# Antibody Fv variants against a ribbon-helix-helix protein

The binder covered a surface of helices and adjoining loops, mixing hydrophobic and charged side chains, on a ribbon-helix-helix domain-containing protein from Alphaproteobacteria.

Target: MSGPSASSTVLKRSLTIRGHRTSISLEEPFWRELQAIASGRGLPLARLVADLDAHRADGTNLSSLLRIFVLEAALERAGTDPDAATRGGDAPPPLAD

Starting Fv: VH: EVQLVQSGAEVKKPGASVKVSCKASGYTFTRYKIHWVRQAPGQGLEWIGYINLQIDFTTYRRKFQGRVTMTADTSTSTVYMELSSLRSEDTAVYYCARGRGGGPSASAMDYWGQGTLVTVSS VL: DVQVTQSPSSLSASVGDRVTITCRSSQSLSDNDGHTYLSWYLHKPGKAPQLLIYEGSNRASGVPDRFSGSGSGTDFTLTISSLQPEDFATYYCQQAYLFPYTFGQGTKVEIK

Backbone model:
Amino acid sequence: MSGPSASSTVLKRSLTIRGHRTSISLEEPFWRELQAIASGRGLPLARLVADLDAHRADGTNLSSLLRIFVLEAALERAGTDPDAATRGGDAPPPLAD
Amino acid sequence: EVQLVQSGAEVKKPGASVKVSCKASGYTFTRYKIHWVRQAPGQGLEWIGYINLQIDFTTYRRKFQGRVTMTADTSTSTVYMELSSLRSEDTAVYYCARGRGGGPSASAMDYWGQGTLVTVSS
Amino acid sequence: DVQVTQSPSSLSASVGDRVTITCRSSQSLSDNDGHTYLSWYLHKPGKAPQLLIYEGSNRASGVPDRFSGSGSGTDFTLTISSLQPEDFATYYCQQAYLFPYTFGQGTKVEIK
Repeated sequence: MSGPSASSTVLKRSLTIRGHRTSISLEEPFWRELQAIASGRGLPLARLVADLDAHRADGTNLSSLLRIFVLEAALERAGTDPDAATRGGDAPPPLAD
Repeated sequence: EVQLVQSGAEVKKPGASVKVSCKASGYTFTRYKIHWVRQAPGQGLEWIGYINLQIDFTTYRRKFQGRVTMTADTSTSTVYMELSSLRSEDTAVYYCARGRGGGPSASAMDYWGQGTLVTVSS
Repeated sequence: DVQVTQSPSSLSASVGDRVTITCRSSQSLSDNDGHTYLSWYLHKPGKAPQLLIYEGSNRASGVPDRFSGSGSGTDFTLTISSLQPEDFATYYCQQAYLFPYTFGQGTKVEIK
């Protein structure tokens, strides 16, 4: 196998989370970005995943949560603000009297 | 101008549920997070969670997991927070607040609703 | 959970005083790219909290120059260079480094 399809392969990986072995199935680009986020914060990957898992909304599986978290982080890192051109809509309110 | 307007005060008995609304205006509603934060009498601020409307992502502080649900109605630009199985310690002022998406500044809650007092008493 | 602890819990001061409030985190809130996940808020009874400082040191729009934030890693400071009558309030630091997001216990600034 060669070319672009290799990066879309879901790979199963094992982490110990709060004392339990947990299996996570992610495509390599999501896995790499998750590792990069943890590294950028100076955190072991397992700790970042444990914190995300503990705050998971009902009914979401862990791998899906991690993909969405990576997506959220990527959008935030891009710094895109849809109202930036107007400025006034994003400004914090002045201090109250 | 950005405004977040919340529903009025509520009095509830233990075991009931409450649903607080937060109507947003003055900005692109679906491109921002809405956080919920509460303050019990004599206490500091406590983060409950947020809904990220851009990517349909919701997260809750663990202590509220199973009791809180955050939803949105884009046709009315309104976010809701429902808290069930109420206890006396849930008595607090509940605030909605807009967070910017992205980076360290995304964590800042730049515009806040006026607050909704929820009183839970027997 | 990442804990942030403010000092002092309360203080009394006069108009014109320099006020310093500290916030200490149980772990670093600065990433390897130098971004800082700490904000400061002002809160008066009966009113909504207001954002003062984001990313450790950036003043929010409309916040007077007398407010400044500094620090990195685990130690952060909010300074009010010359206290004004409208500044008597409770101040909170807040981290957004890891879930759950957490606030300090607050620092009440009272008139002497």

All structures and binding outcomes here were computed, not measured. H: and L: mark the binder's heavy and light chains, target residues have no prefix, and numbering is sequential along each chain. Each step modified the running best, initially the starting Fv.

## Step 1: Y to R at position H:32, D to S at L:33, F to L at L:99

Following these mutations, the binder was predicted to bind about as tightly as the running best. H:Y32 had hydrogen-bonded to D81 and D83, whereas arginine only grazed that loop. L:L99 kept the contact with H55 but lost L52, and L:33 stayed unengaged. The losses did not explain the unchanged outcome.

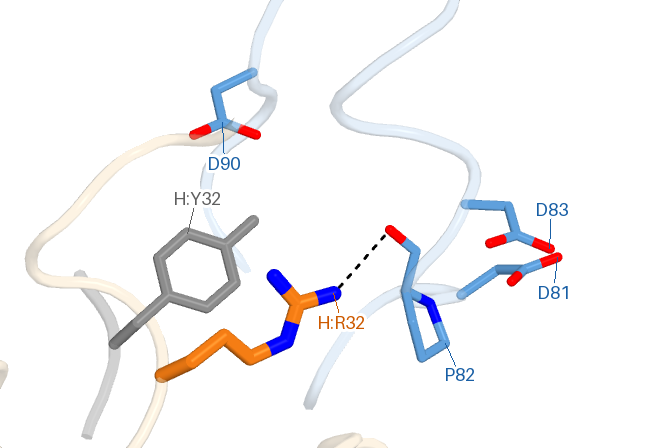
Y (gray) to R (orange) at position H:32, with target residues D81, P82 and D83 in blue. These views use one predicted model apiece and draw its polar contacts as dashes; the text goes by what most predictions agree on, which may be fewer bonds.

## Step 2: D to Y at position L:31

This mutation yielded a binder expected to grip about as firmly as the running best. Aspartate had only brushed G40 and R41, while tyrosine lay against R41 and G42. The pose shifted and L:N32 lost its hydrogen bond to the S39 backbone, possibly offsetting the new packing.

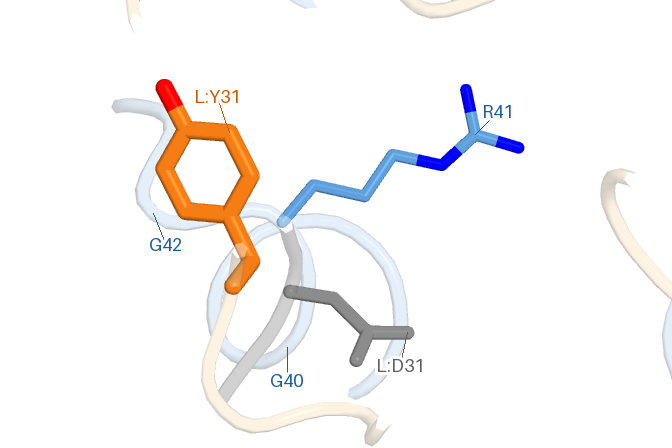
D to Y at position L:31, with G40, R41 and G42.

## Step 3: D to I at position H:110

The computed binding outlook was likely neutral. Neither side chain held a steady target contact, which probably made the charge dispensable.

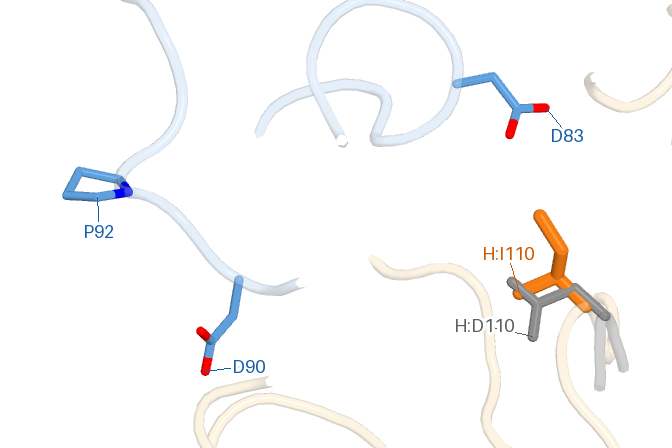
D to I at position H:110, with D83, D90 and P92.

## Step 4: T to N at position H:28

Seemingly, this variant's modelled affinity matched that of the running best. The H:28 hydrogen bond to D83 disappeared, but H:R100 formed a salt bridge with D83 in the shifted pose, perhaps compensating.

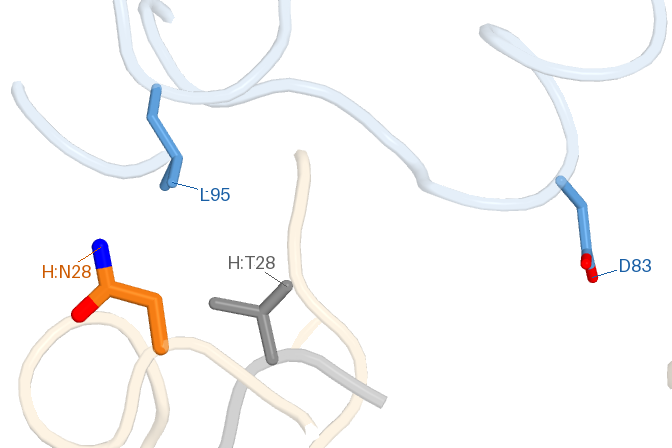
T to N at position H:28, with D83 and L95.

## Step 5: S to G at position H:105

The prediction classed this variant as affinity-preserving. This CDR-H3 position made no lasting target contact, with or without its side chain.

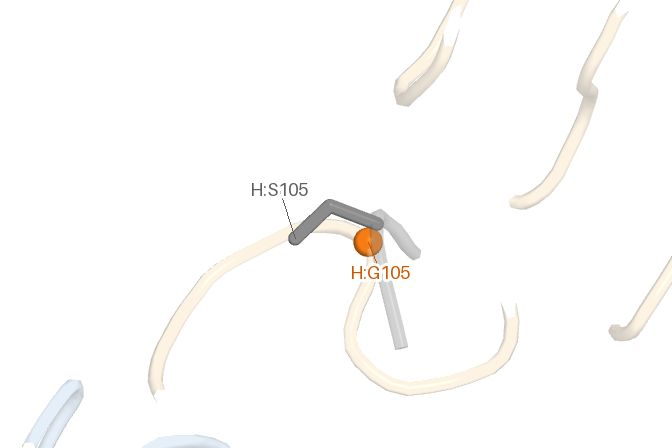
S to G at position H:105, with no target residue close enough to show.

## Step 6: F to H at position H:57, P to N at H:104, D to Y at L:31

For this binder, predicted association was favored over the running best, and all three mutations were carried forward. The smaller, more polar H:H57 kept I68 but gave up L65 and E72. H:N104 grazed E76, where proline had made no steady contact. L:Y31 packed against R41 and G42, and the shifted pose added a backbone hydrogen bond between L:D33 and G40. The tyrosine alone had been neutral in step 2, so the gain presumably needed at least one heavy-chain mutation.

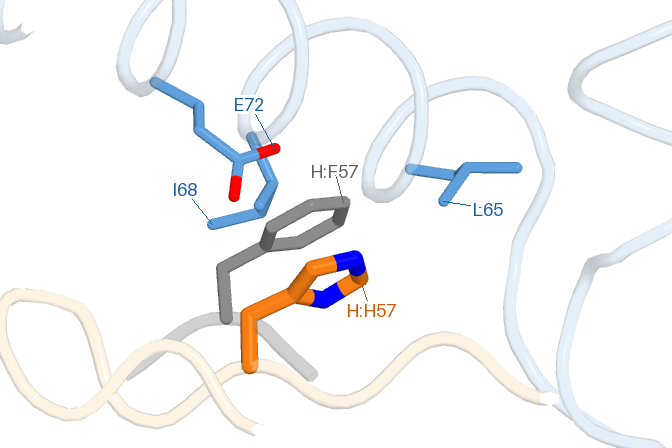
F to H at position H:57, with L65, I68 and E72.

## Step 7: K to S at position H:33

Following this mutation, binding was expected to be about as tight as for the new running best. Serine lost the lysine's salt bridges to E72 and E76. New packing elsewhere, including H:I55 against I68, may have made up the difference.

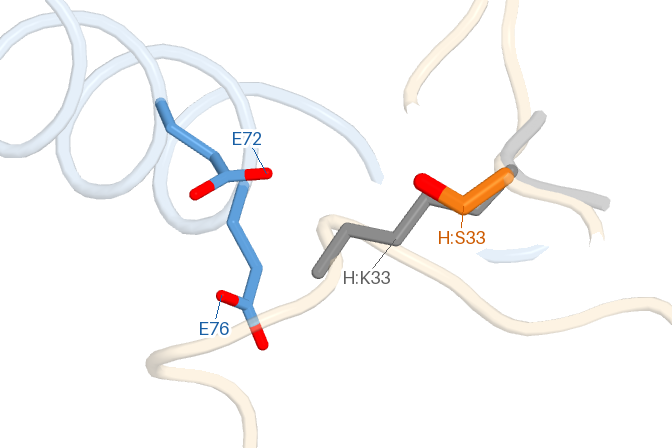
K to S at position H:33, with E72 and E76.

## Step 8: R to Y at position H:100

The mutation yielded a modelled grip about as firm as that of the running best. A salt bridge with D81 gave way to packing against R87, apparently an even trade.

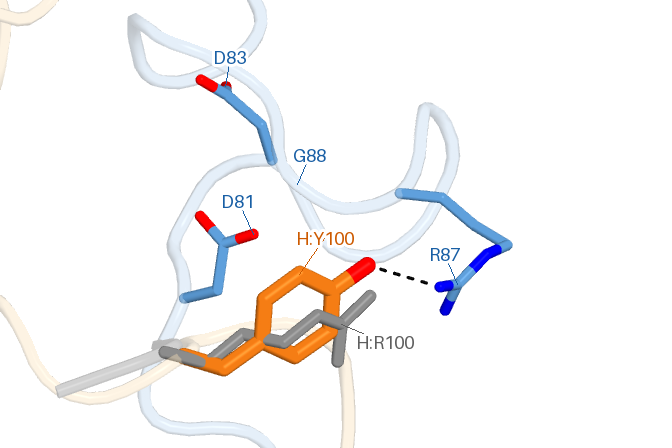
R to Y at position H:100, with D81, D83 and R87.

## Step 9: I to K at position H:55

The predicted binding outlook was strongly negative against the running best. Isoleucine had rested against L71 and E72. The variant could not be placed reliably, so its contacts were unknown. Plausibly, burying a charge at this packing site was costly despite the nearby glutamate.

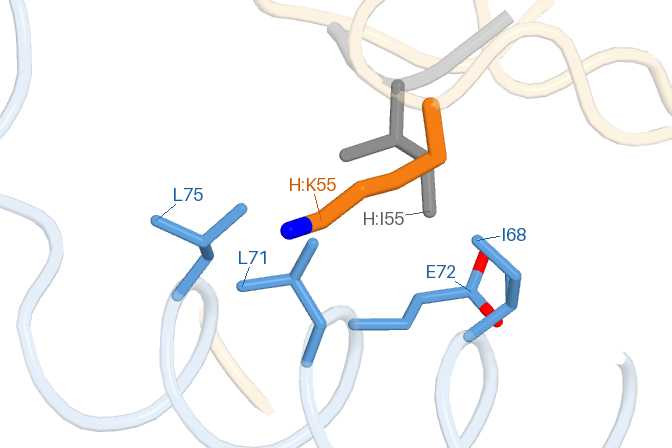
I to K at position H:55, overlaid on the earlier pose, with I68, L71, E72 and L75.

## Step 10: I to M at position H:55

This variant's computed affinity appeared lower than that of the running best. Methionine kept L71 but exchanged E72 for I68. As the pose moved, H:Y50 lost its hydrogen bond and packing with E72, and H:Q54 lost L75. Taken with step 9, this suggested that isoleucine's compact, branched shape mattered alongside its hydrophobicity.

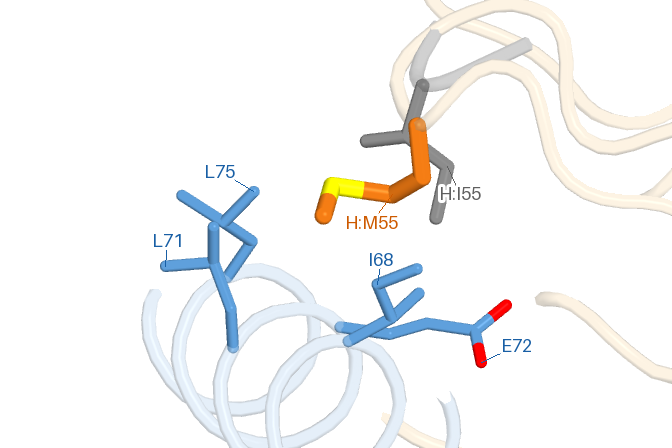
I to M at position H:55, with I68, L71, E72 and L75.

## Step 11: F to T at position L:99

This variant was predicted to be affinity-enhancing and became the running best. Phenylalanine had packed against L52 and H55, while threonine scarcely reached H55. The binder resettled, losing the hydrogen bonds between L:Y97 and R41 that involved backbone atoms, while H:R62 gained a salt bridge with D58 and a hydrogen bond to the R56 backbone. Removing the bulky ring may have allowed a better overall fit.

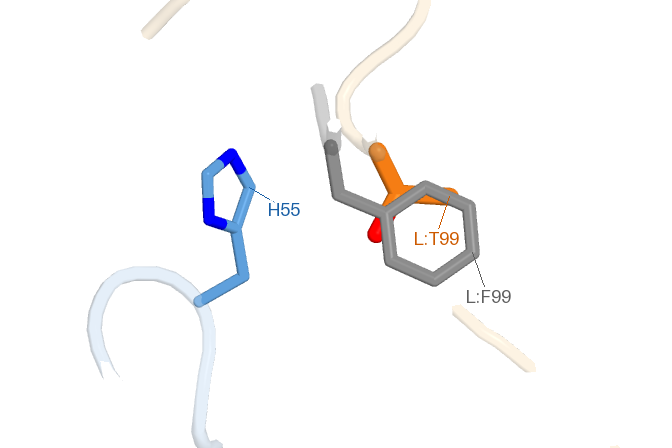
F to T at position L:99, with H55 and the old binder overlaid on the new pose.

## Step 12: P to L at position L:100

With this mutation, modelled association was favored over the running best, and it was carried forward. Leucine packed against H55, which proline had only skimmed. In the adjusted pose, H:Q65 hydrogen-bonded to the H55 backbone, and L:Y97 met L43 but lost a hydrogen bond to R41. Leucine's longer reach probably covered the histidine ring better.

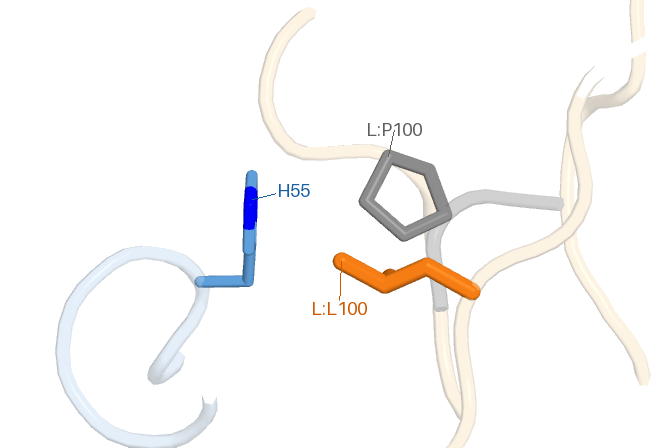
P to L at position L:100, with H55 and the old binder overlaid on the new pose.

## Step 13: S to G at position H:105

Following this mutation, predicted binding was about as tight as for the updated running best. The position again lacked steady contacts, and H:Q65 lost its hydrogen bond to H55 at no evident cost.

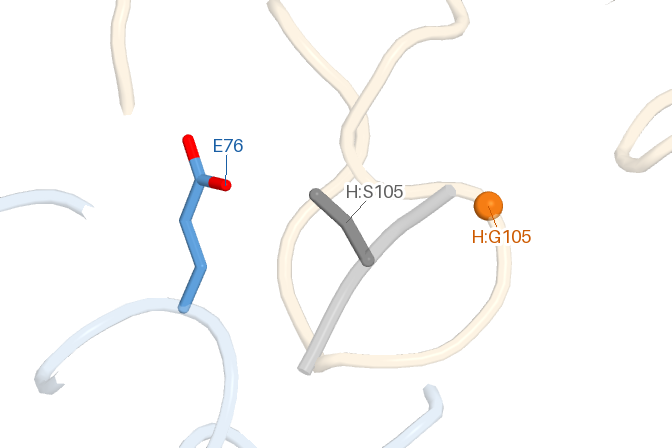
S to G at position H:105, with E76.

## Step 14: I to F at position H:55, Y to R at L:97, T to L at L:99

These mutations yielded a binder predicted to grip far less firmly than the running best. H:F55 added L75 to the contacts with L71 and E72. L:R97 formed a salt bridge with D51, replacing tyrosine's hydrogen bond there and its packing against L43 and D51. L:L99 touched L52 as well as threonine's partner, F69. Extra bulk or lost aromatic packing may have hurt, but no mutation could be singled out.

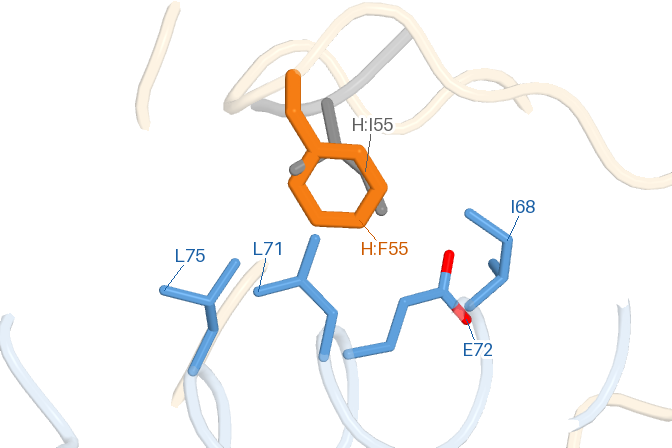
I to F at position H:55, with I68, L71, E72 and L75.

## Step 15: N to S at position L:32

The modelled binding outlook was likely neutral. Serine kept the backbone-to-backbone hydrogen bond with G40 and replaced asparagine's packing there with another hydrogen bond. H:R100 lost its salt bridge to D81 without apparent penalty.

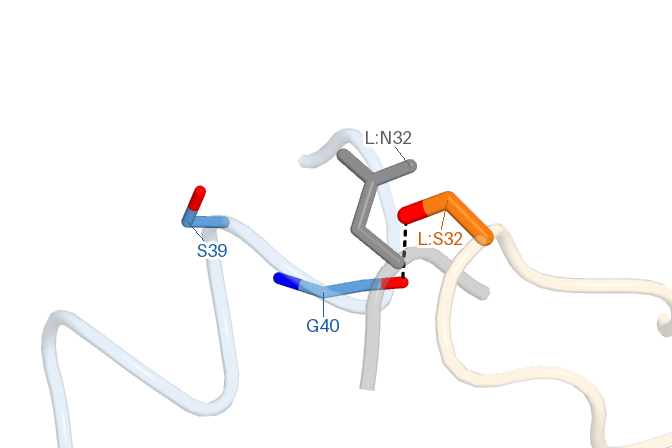
N to S at position L:32, with S39 and G40.

## Step 16: Y to F at position H:111

Seemingly, predicted affinity stayed level with that of the running best. Neither ring engaged the target steadily, so the hydroxyl probably contributed little.

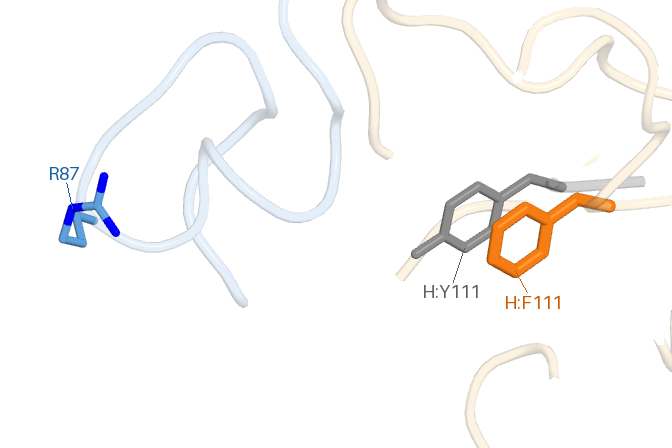
Y to F at position H:111, with R87.

## Step 17: Q to F at position H:54, S to H at H:105, D to Y at L:33

This variant was computed to be affinity-lowering relative to the running best. H:F54 kept glutamine's contact with L75, and H:H105 newly reached D90, but L:Y33 lost the backbone hydrogen bond to G40. The shifted pose also brought H:R98 near the like-charged R87. Either change might have outweighed the new hydrogen bonds from H:T28 to D83.

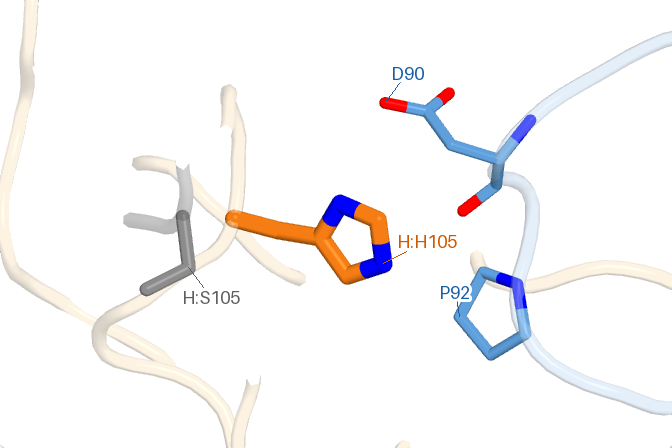
S to H at position H:105, with D90, P92 and the old binder overlaid on the new pose.

## The overall best design

The step 12 design was best overall, with predicted binding far better than the start and a moderately confident interface. It carried H:H57, H:N104, L:Y31, L:T99 and L:L100.

Final Fv: VH: EVQLVQSGAEVKKPGASVKVSCKASGYTFTRYKIHWVRQAPGQGLEWIGYINLQIDHTTYRRKFQGRVTMTADTSTSTVYMELSSLRSEDTAVYYCARGRGGGNSASAMDYWGQGTLVTVSS VL: DVQVTQSPSSLSASVGDRVTITCRSSQSLSYNDGHTYLSWYLHKPGKAPQLLIYEGSNRASGVPDRFSGSGSGTDFTLTISSLQPEDFATYYCQQAYLTLYTFGQGTKVEIK

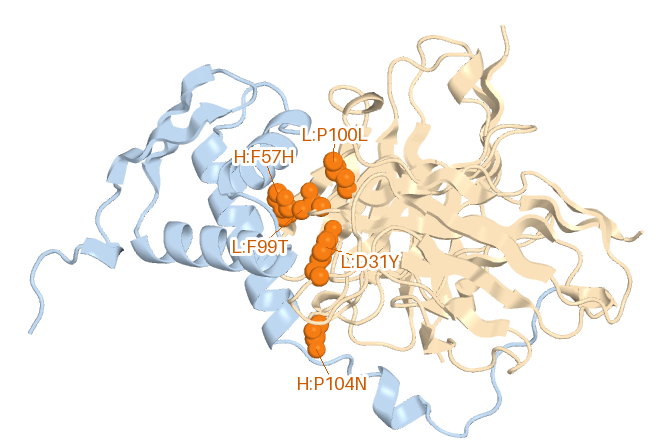
The final complex, with the target pale blue, the binder pale orange and side chains changed from the start as orange spheres.

## What this target wanted from a binder

The predictions favored a compact, branched hydrophobic residue at H:55 against L71 and E72, with H:Y50 and H:N52 hydrogen-bonding to E72. In CDR-L3, they favored a small threonine at L:99 and a leucine at L:100 over H55, alongside L:Y97 on L43 and D51, and L:L98 on L48, L52 and F69. CDR-L1 held G40 through its backbone, and H:R62 paired with D58.

The salt bridges from H:33 and H:100 were individually replaceable, and mutations without steady contacts changed little. The predictions argued against lysine or methionine at H:55 and against the bulkier combinations in steps 14 and 17, even though those added contacts.